# Side-chain chemistry at the interface of a minibinder and an acyl carrier protein

This site on a Streptacidiphilus acyl carrier protein posed a mixed chemical problem. Greasy side chains on its helices lay among acidic and polar groups, and a loop near the C-terminus added leucines, a tryptophan and exposed backbone. A binder had to cover the nonpolar surface without stranding the polar groups around it. All structures and outcomes below were predicted by a structural model, and none was verified by experiment.

Target sequence: MHTAPWDQKFERTVRAALPYLEPDEPLLPATSLTDCGLDSMGMIQLTEVLERTYGVSFPPGTMPTTAFSSAGTLWGAVQTARVTQQLDAADGSGGRRSAGSAGGAAARAGHLAQPWLP

Starting binder, three helices in 93 residues: MLSEEERRRREEELTRRGERLVSNFDQIFEFWVELNGIRPDEDVEDVVRRFMRAFRRNFRRIVGPRIYRRYIGRIRELREELVEELRRRRRAR

The two are predicted to dock like this:
Amino acid sequence: MHTAPWDQKFERTVRAALPYLEPDEPLLPATSLTDCGLDSMGMIQLTEVLERTYGVSFPPGTMPTTAFSSAGTLWGAVQTARVTQQLDAADGSGGRRSAGSAGGAAARAGHLAQPWLP
Amino acid sequence: MLSEEERRRREEELTRRGERLVSNFDQIFEFWVELNGIRPDEDVEDVVRRFMRAFRRNFRRIVGPRIYRRYIGRIRELREELVEELRRRRRAR
Repeated sequence: MHTAPWDQKFERTVRAALPYLEPDEPLLPATSLTDCGLDSMGMIQLTEVLERTYGVSFPPGTMPTTAFSSAGTLWGAVQTARVTQQLDAADGSGGRRSAGSAGGAAARAGHLAQPWLP
Repeated sequence: MLSEEERRRREEELTRRGERLVSNFDQIFEFWVELNGIRPDEDVEDVVRRFMRAFRRNFRRIVGPRIYRRYIGRIRELREELVEELRRRRRAR
């Protein structure tokens, strides 16, 4: 089996965020993203691209740094979000899809509870 | 010489990146703190100084020096807000 566990969209998106991964170097499930140059800004940019690419949401504070440990853990986080959010959409009331908009609730999620901050 | 359309498209993309970074300033700080093992008892001024050096350098690399110049004032304001928030939490402890 020569195919990655993810699709080509994920592959391209992640590679674009890894300045130190050589073009001929494989992206493997165990590949450490931070060793390949992913930093805190890169995590934000990567997360936003993944949200758009897969139609999922990662509200602030819901993605720990460990989700970015490797390509495999990041793919797992994407897949979990896809499954969970598809189930929520499918299990909602069949007649009222407009209630799914993320209005005021998103504004309140802007403050992260960080244990480090005194 | 780039065409005007190519230049405009590039500028729009770089601006989009800059907006994303400033809009997520707090989250970027929290990731940076965790990645760098910053301890709760470290000096607020020192932590912010170290973070901002990395933030500004990487911001400029991502958007380029011309676009970066547009953000200098907003980045300064974000730093000031961060310092005040961290000091407020230290006092409430």

Each candidate carried two mutations in the binder and was compared with the template, the best design up to that point. Because the mutations came in pairs, their individual contributions could only be inferred.

## Q27F and E30Q

In binder helix 1, Gln27 lay against target Ile44 and hydrogen-bonded to the backbone of target Gly61, while Glu30 touched target Leu112 and Gln114. The predicted binding outcome for Q27F with E30Q, relative to the template, was a large loss. The candidate could not be placed reliably on the target. A phenyl ring cannot replace the amide's hydrogen bond, which may have contributed.

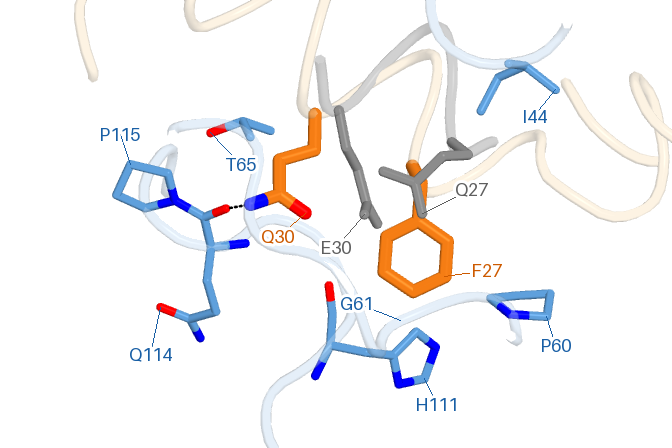
Q27F and E30Q near target Ile44, Gly61 and Gln114, with old side chains gray, new ones orange and target residues blue. In every panel, a dashed line is a polar contact in that particular model; the text counts only contacts that most of the models share.

## R39I and I62T

Binder Arg39, in a loop, made a backbone hydrogen bond to target Trp116, and Ile62 in helix 2 covered target Met41 and Gln45. The modelled effect of R39I with I62T on binding was negative. Thr62 hydrogen-bonded to Gln45 but left Met41, and neither Ile39 nor binder Phe29 held Trp116. The new polar bond apparently did not repay the contacts given up.

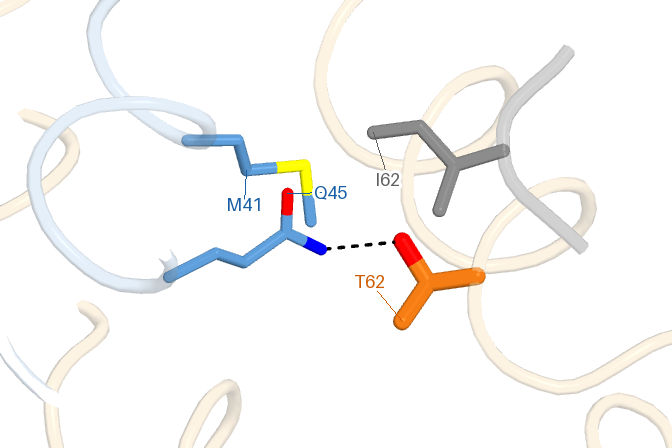
I62T beside target Met41 and Gln45.

## R17F and F59R

Binder Arg17 in helix 1 grazed target Gln45, and Phe59 in helix 2 rested on target Met41. What R17F and F59R produced was weaker predicted binding. No dependable pose emerged, possibly because a charged group was a poor substitute for a ring beside the methionine.

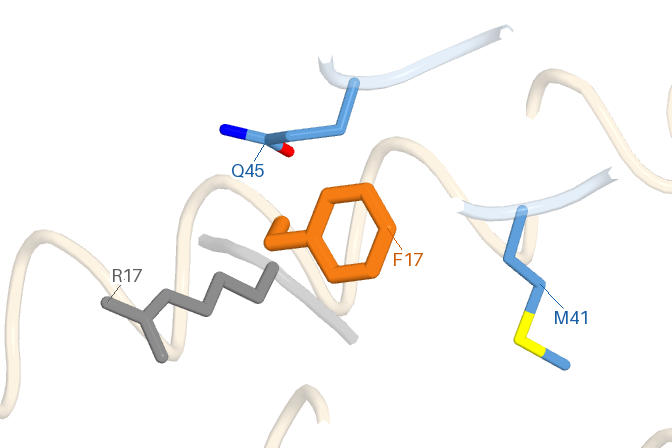
R17F near target Met41 and Gln45.

## R17Q and R61N

This pair replaced two marginal binder arginines, Arg17 near target Gln45 and Arg61 of helix 2 near target Asp39. The computed outcome was a loss against the template. The binding arrangement became uncertain, which such faint contacts did not readily explain.

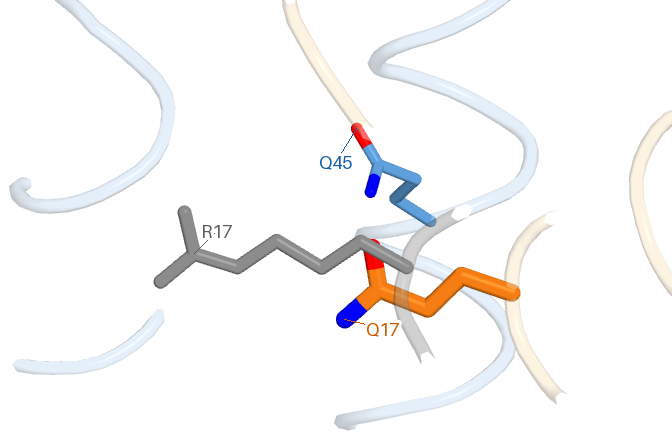
R17Q beside target Gln45.

## L21I and N58Y

Binder Leu21 and Asn58 met target Met41 from helices 1 and 2, respectively. The predicted effect of L21I with N58Y was strongly negative. The model settled on no clear complex. A branch nearer the backbone and a bulky ring may have fitted poorly around the methionine.

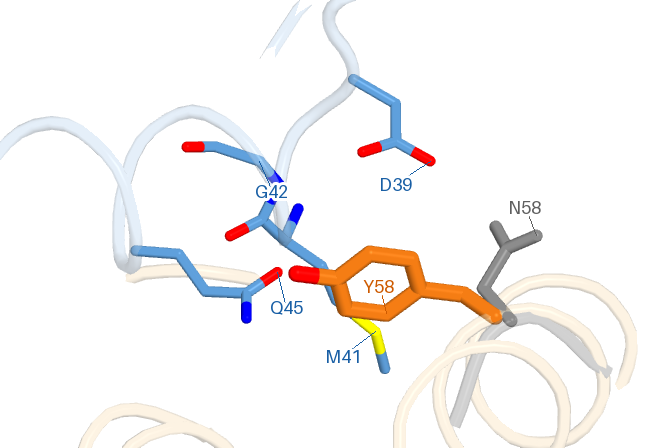
N58Y among target Asp39, Met41, Gly42 and Gln45.

## N58R and R93Q

Binder Asn58 touched target Met41, and the terminal Arg93 lay against target Pro118. N58R with R93Q produced much tighter predicted binding, and this candidate became the template.

Arg58 kept the Met41 contact and formed a salt bridge with target Asp39. Binder Leu21 also reached target Ile44, while Gln93 and binder Arg89 were no longer held against Pro118. Arginine probably suited position 58 because its hydrocarbon stem could lie along the methionine while its charged tip reached the aspartate, a pairing unavailable to asparagine or tyrosine.

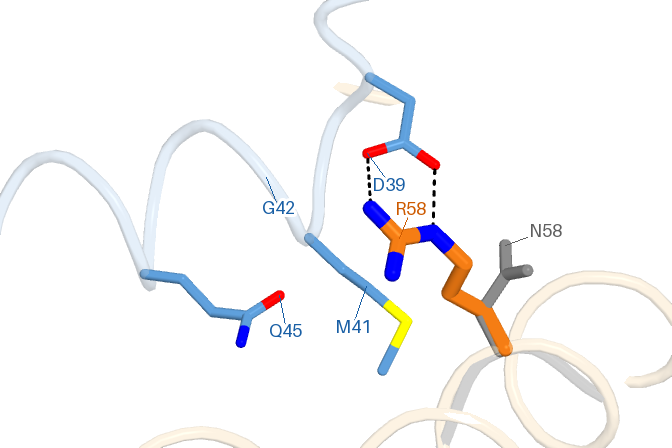
N58R among target Asp39, Met41, Gly42 and Gln45.

## V22A and L35F

In binder helix 1, Val22 had no lasting target contact, whereas Leu35 sat against target Asp39, Ser40 and Met43. Against the new template, the modelled outcome of V22A with L35F was a large loss. Ala22 remained uninvolved. Phe35 kept Met43 but traded Asp39 and Ser40 for target Thr34, suggesting that the ring did not fit where the leucine had.

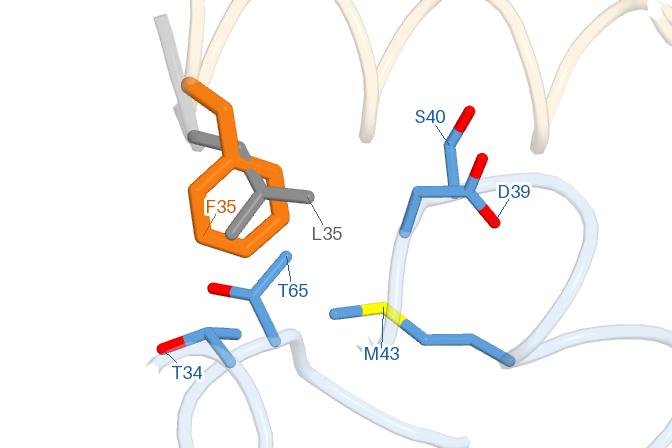
L35F near target Thr34, Asp39, Ser40 and Met43.

## R16Y and P40N

Binder Arg16 in helix 1 stood near the like charge of target Arg52, and loop residue Pro40 had no stable contact in this template. The computed effect of R16Y with P40N was negative. Neither new residue engaged the target, and the binder shifted. Its Asn24 gained a hydrogen bond to target Glu48, but its Arg20, Leu21 and Phe59 parted from target Glu51, Ile44 and Met41, respectively. The rearrangement seemingly outweighed any relief of repulsion.

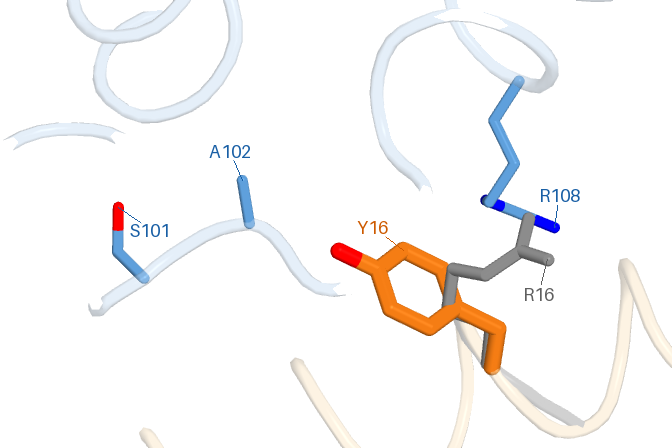
R16Y with target Ser101, Ala102 and Arg108.

## D26E and Q27L

Binder Asp26 in helix 1 made no persistent contact, while Gln27 linked target Ile44 and the Gly61 backbone. D26E with Q27L yielded weaker predicted binding. Glu26 reached target Leu112 and Leu27 retained Ile44, but the hydrogen bond vanished and binder Phe31 left target Phe68. Nonpolar contact alone appeared insufficient at position 27.

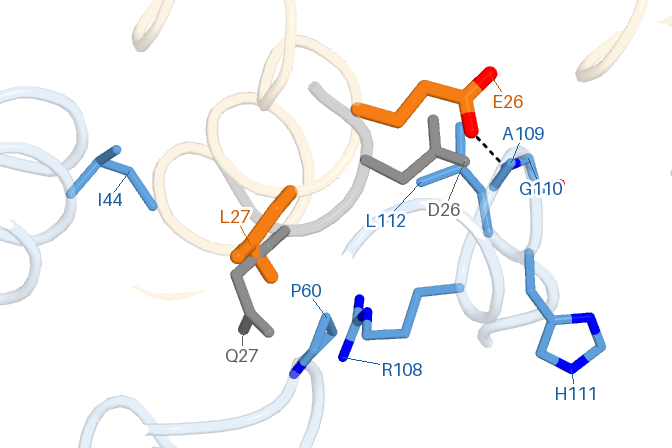
Q27L and D26E near target Ile44, Pro60 and Leu112.

## F29E and L82H

Binder Phe29 in helix 1 lay against target Leu112 and Trp116, and Leu82 in helix 3 brushed Leu112. For F29E with L82H, the predicted result was a large loss. Glu29 only skimmed Trp116, and His82 had no regular partner. Binder Leu86 left Trp116 and Leu21 left target Ile44, although binder Arg16 gained a salt bridge to target Glu48. The polar replacements probably disrupted the greasy surface that received the tryptophan.

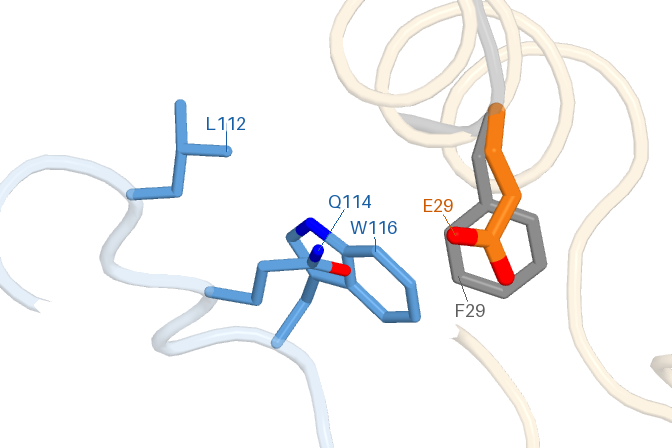
F29E beside target Leu112, Gln114 and Trp116.

## I28L and R39W

Binder Ile28 in helix 1 spanned target Met41 and Ile44, while Arg39 had no consistent contact in this template. The modelled effect of I28L with R39W was strongly negative. No trustworthy pose was found. Altered branching at a central position could have spoiled the fit, as could a large ring in the binder's loop.

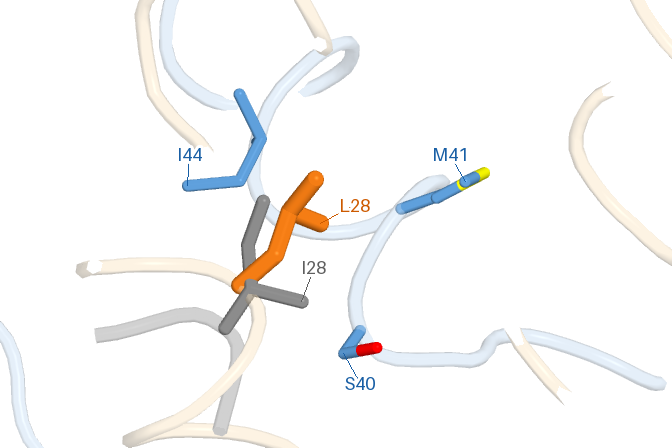
I28L beside target Ser40, Met41 and Ile44.

## S23I and F25L

Neither Ser23 nor Phe25, both in binder helix 1, touched the target consistently. S23I with F25L left predicted binding essentially unaltered, and the template was retained. The new residues also stayed clear of the target, consistent with tolerance outside the contact surface. Target Ser40 merely exchanged binder Leu35 for Ile28 as a neighbor.

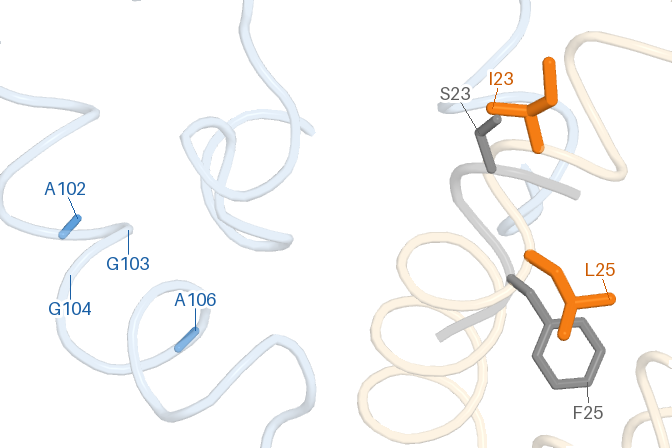
S23I and F25L with target Ala102, Gly103, Gly104 and Ala106.

## Q27H and E34N

Both original side chains, in binder helix 1, made hydrogen bonds: Gln27 to the target Gly61 backbone and Glu34 to target Thr65. The computed outcome for Q27H with E34N was a large loss. The candidate lacked a well-defined pose. Histidine and asparagine can form hydrogen bonds, but their different reach and geometry may have missed these partners.

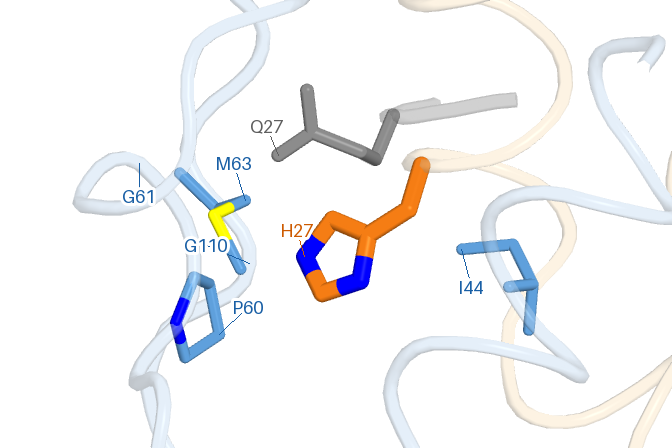
Q27H near target Ile44, Pro60 and Gly61.

## R20L and E30D

In the template's helix 1, Arg20 lay across target Ile44 and Glu48 and formed a salt bridge with target Glu51. Binder Glu30 only grazed target His111 and Gln114. The predicted effect of R20L with E30D was strongly positive, and this candidate became the template.

Leu20 gave up the salt bridge but covered target Ile44, Gln45 and Glu48. Asp30 settled against target Leu112 and hydrogen-bonded to the backbone of target Ala113. Binder Val44 gained contact with target Trp116, while Leu21 left Ile44. Leucine plausibly sealed the helical surface better than a flexible arginine, and the shorter acid may have placed its carboxylate better for the backbone NH.

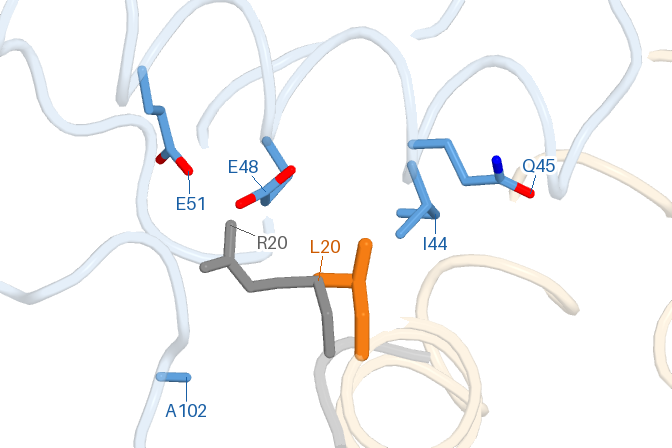
R20L near target Ile44, Gln45, Glu48 and Glu51.

## F31I and E81Y

Binder Phe31 in helix 1 nestled among target Ser40, Met43, Ile44, Thr65 and Phe68, while Glu81 in helix 3 was uninvolved. F31I with E81Y produced weaker modelled binding than the new template. Ile31 retained only Ser40 and Thr65, and Tyr81 brushed target Leu112. The binder shifted, losing contacts that included its Gln27 bond to target Gly61. Isoleucine was probably too small to fill the ring's place.

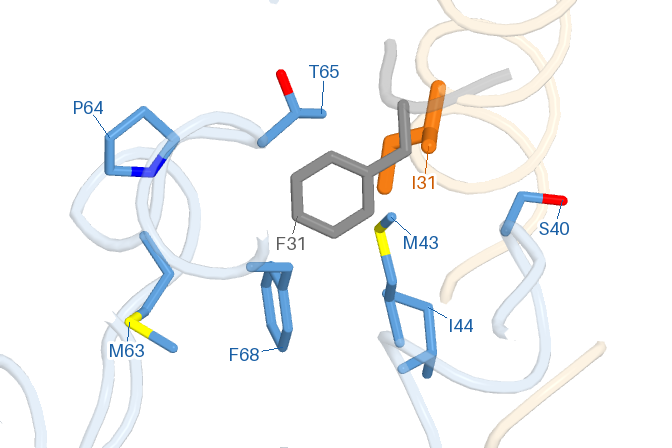
F31I among target Ser40, Met43, Ile44, Thr65 and Phe68.

## L35I and F59D

Binder Leu35 contacted target Asp39, Ser40 and Met43, and Phe59 now only skimmed target Met41. The predicted outcome for L35I with F59D was a large loss. Its placement on the target could not be resolved. Aspartate put a charge in a formerly nonpolar position, and isoleucine, like phenylalanine earlier, may have been the wrong shape at position 35.

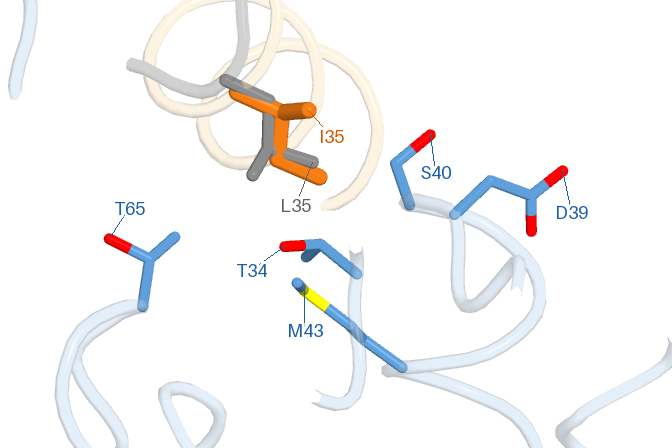
L35I near target Asp39, Ser40 and Met43.

## D30L and L78I

Binder Asp30 touched target Leu112 and bonded to the target Ala113 backbone, while Leu78 in helix 3 had no stable contact. The computed effect of D30L with L78I was negative. Ile78 stayed uninvolved, and Leu30 only grazed target His111 and Gln114. Binder Arg39 and Val44 released target Trp116, although contacts appeared elsewhere, including a hydrogen bond from binder Arg89 to the Leu112 backbone. This suggested that the aspartate had helped position the target's loop.

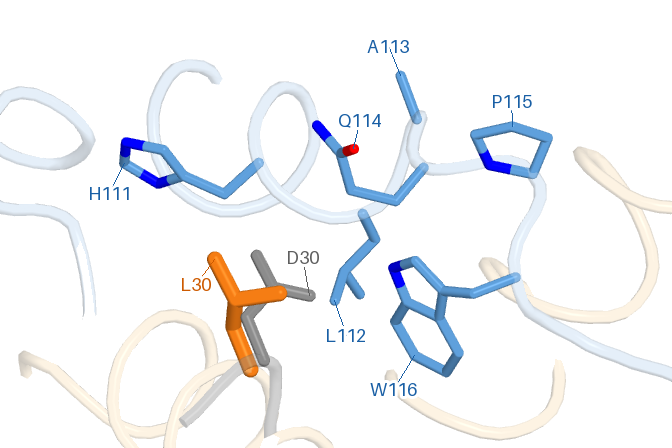
D30L beside target His111, Leu112, Ala113 and Gln114.

## F59L and L82M

Binder Phe59 and Leu82 made only glancing contact with target Met41 and Leu112, respectively. F59L with L82M produced much weaker predicted binding. Neither replacement held the target, and binder Ile62 lost target Met41 and Gln45, while binder Leu21 and Ile28 picked up target Gln45 and Ser40. Since arginine, aspartate and leucine at position 59 all accompanied losses, the ring may have supported the surrounding packing more than its own contact implied.

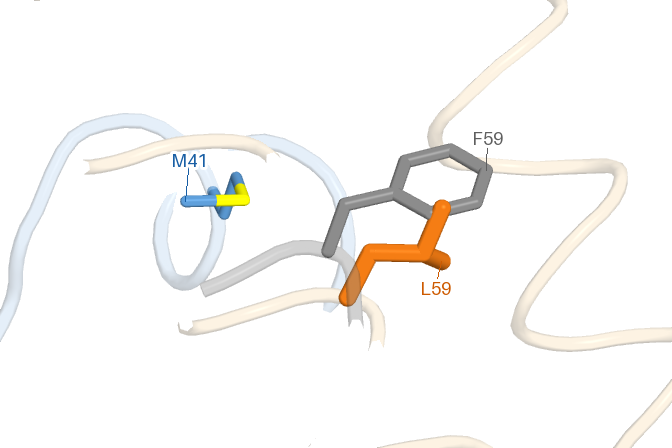
F59L beside target Met41.

## The final design

The best design carried R20L, E30D, N58R and R93Q. It was predicted to bind far better than the starting binder, with a confidently modelled interface.

Final sequence: MLSEEERRRREEELTRRGELLVSNFDQIFDFWVELNGIRPDEDVEDVVRRFMRAFRRRFRRIVGPRIYRRYIGRIRELREELVEELRRRRRAQ

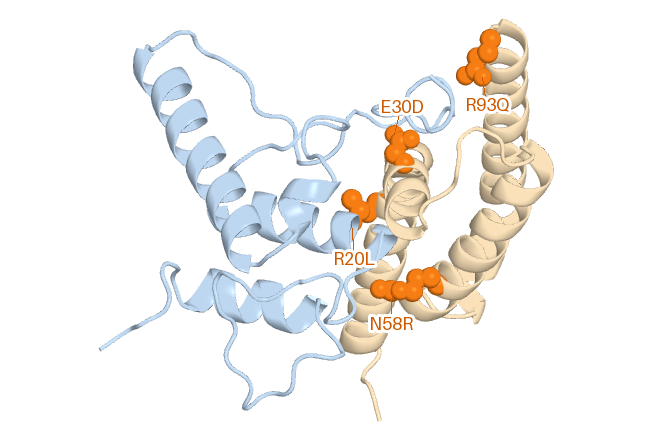
The final complex, with the target pale blue, the binder pale orange and side chains that differ from the start as orange spheres.

## What the predictions favored

On the target's helices, the predictions favored closely fitted nonpolar side chains. Binder Leu21, Ile28, Phe55 and Ile62 gathered around target Met41, apparently supported by Phe59, while binder Leu20 and Ile28 covered target Ile44. Position 31 appeared to need an aromatic ring against target Met43 and Phe68, with leucine at position 35. In the target's terminal loop, Trp116 was received by binder Phe29, Val33, Ile38, Val44, Val47 and Leu86.

Polar residues were favored where their length matched a specific partner: binder Arg58 with target Asp39, Asp30 with the target Ala113 backbone, Gln27 with the target Gly61 backbone, and Glu34 with target Thr65.

The predictions argued against charges in place of the binder's phenylalanines, replacements that could not preserve those hydrogen bonds, and changes of shape at positions 28, 31 and 35. A new salt bridge or hydrogen bond did not rescue candidates that also lost nonpolar packing. These preferences remained inferences from paired mutations in computed structures.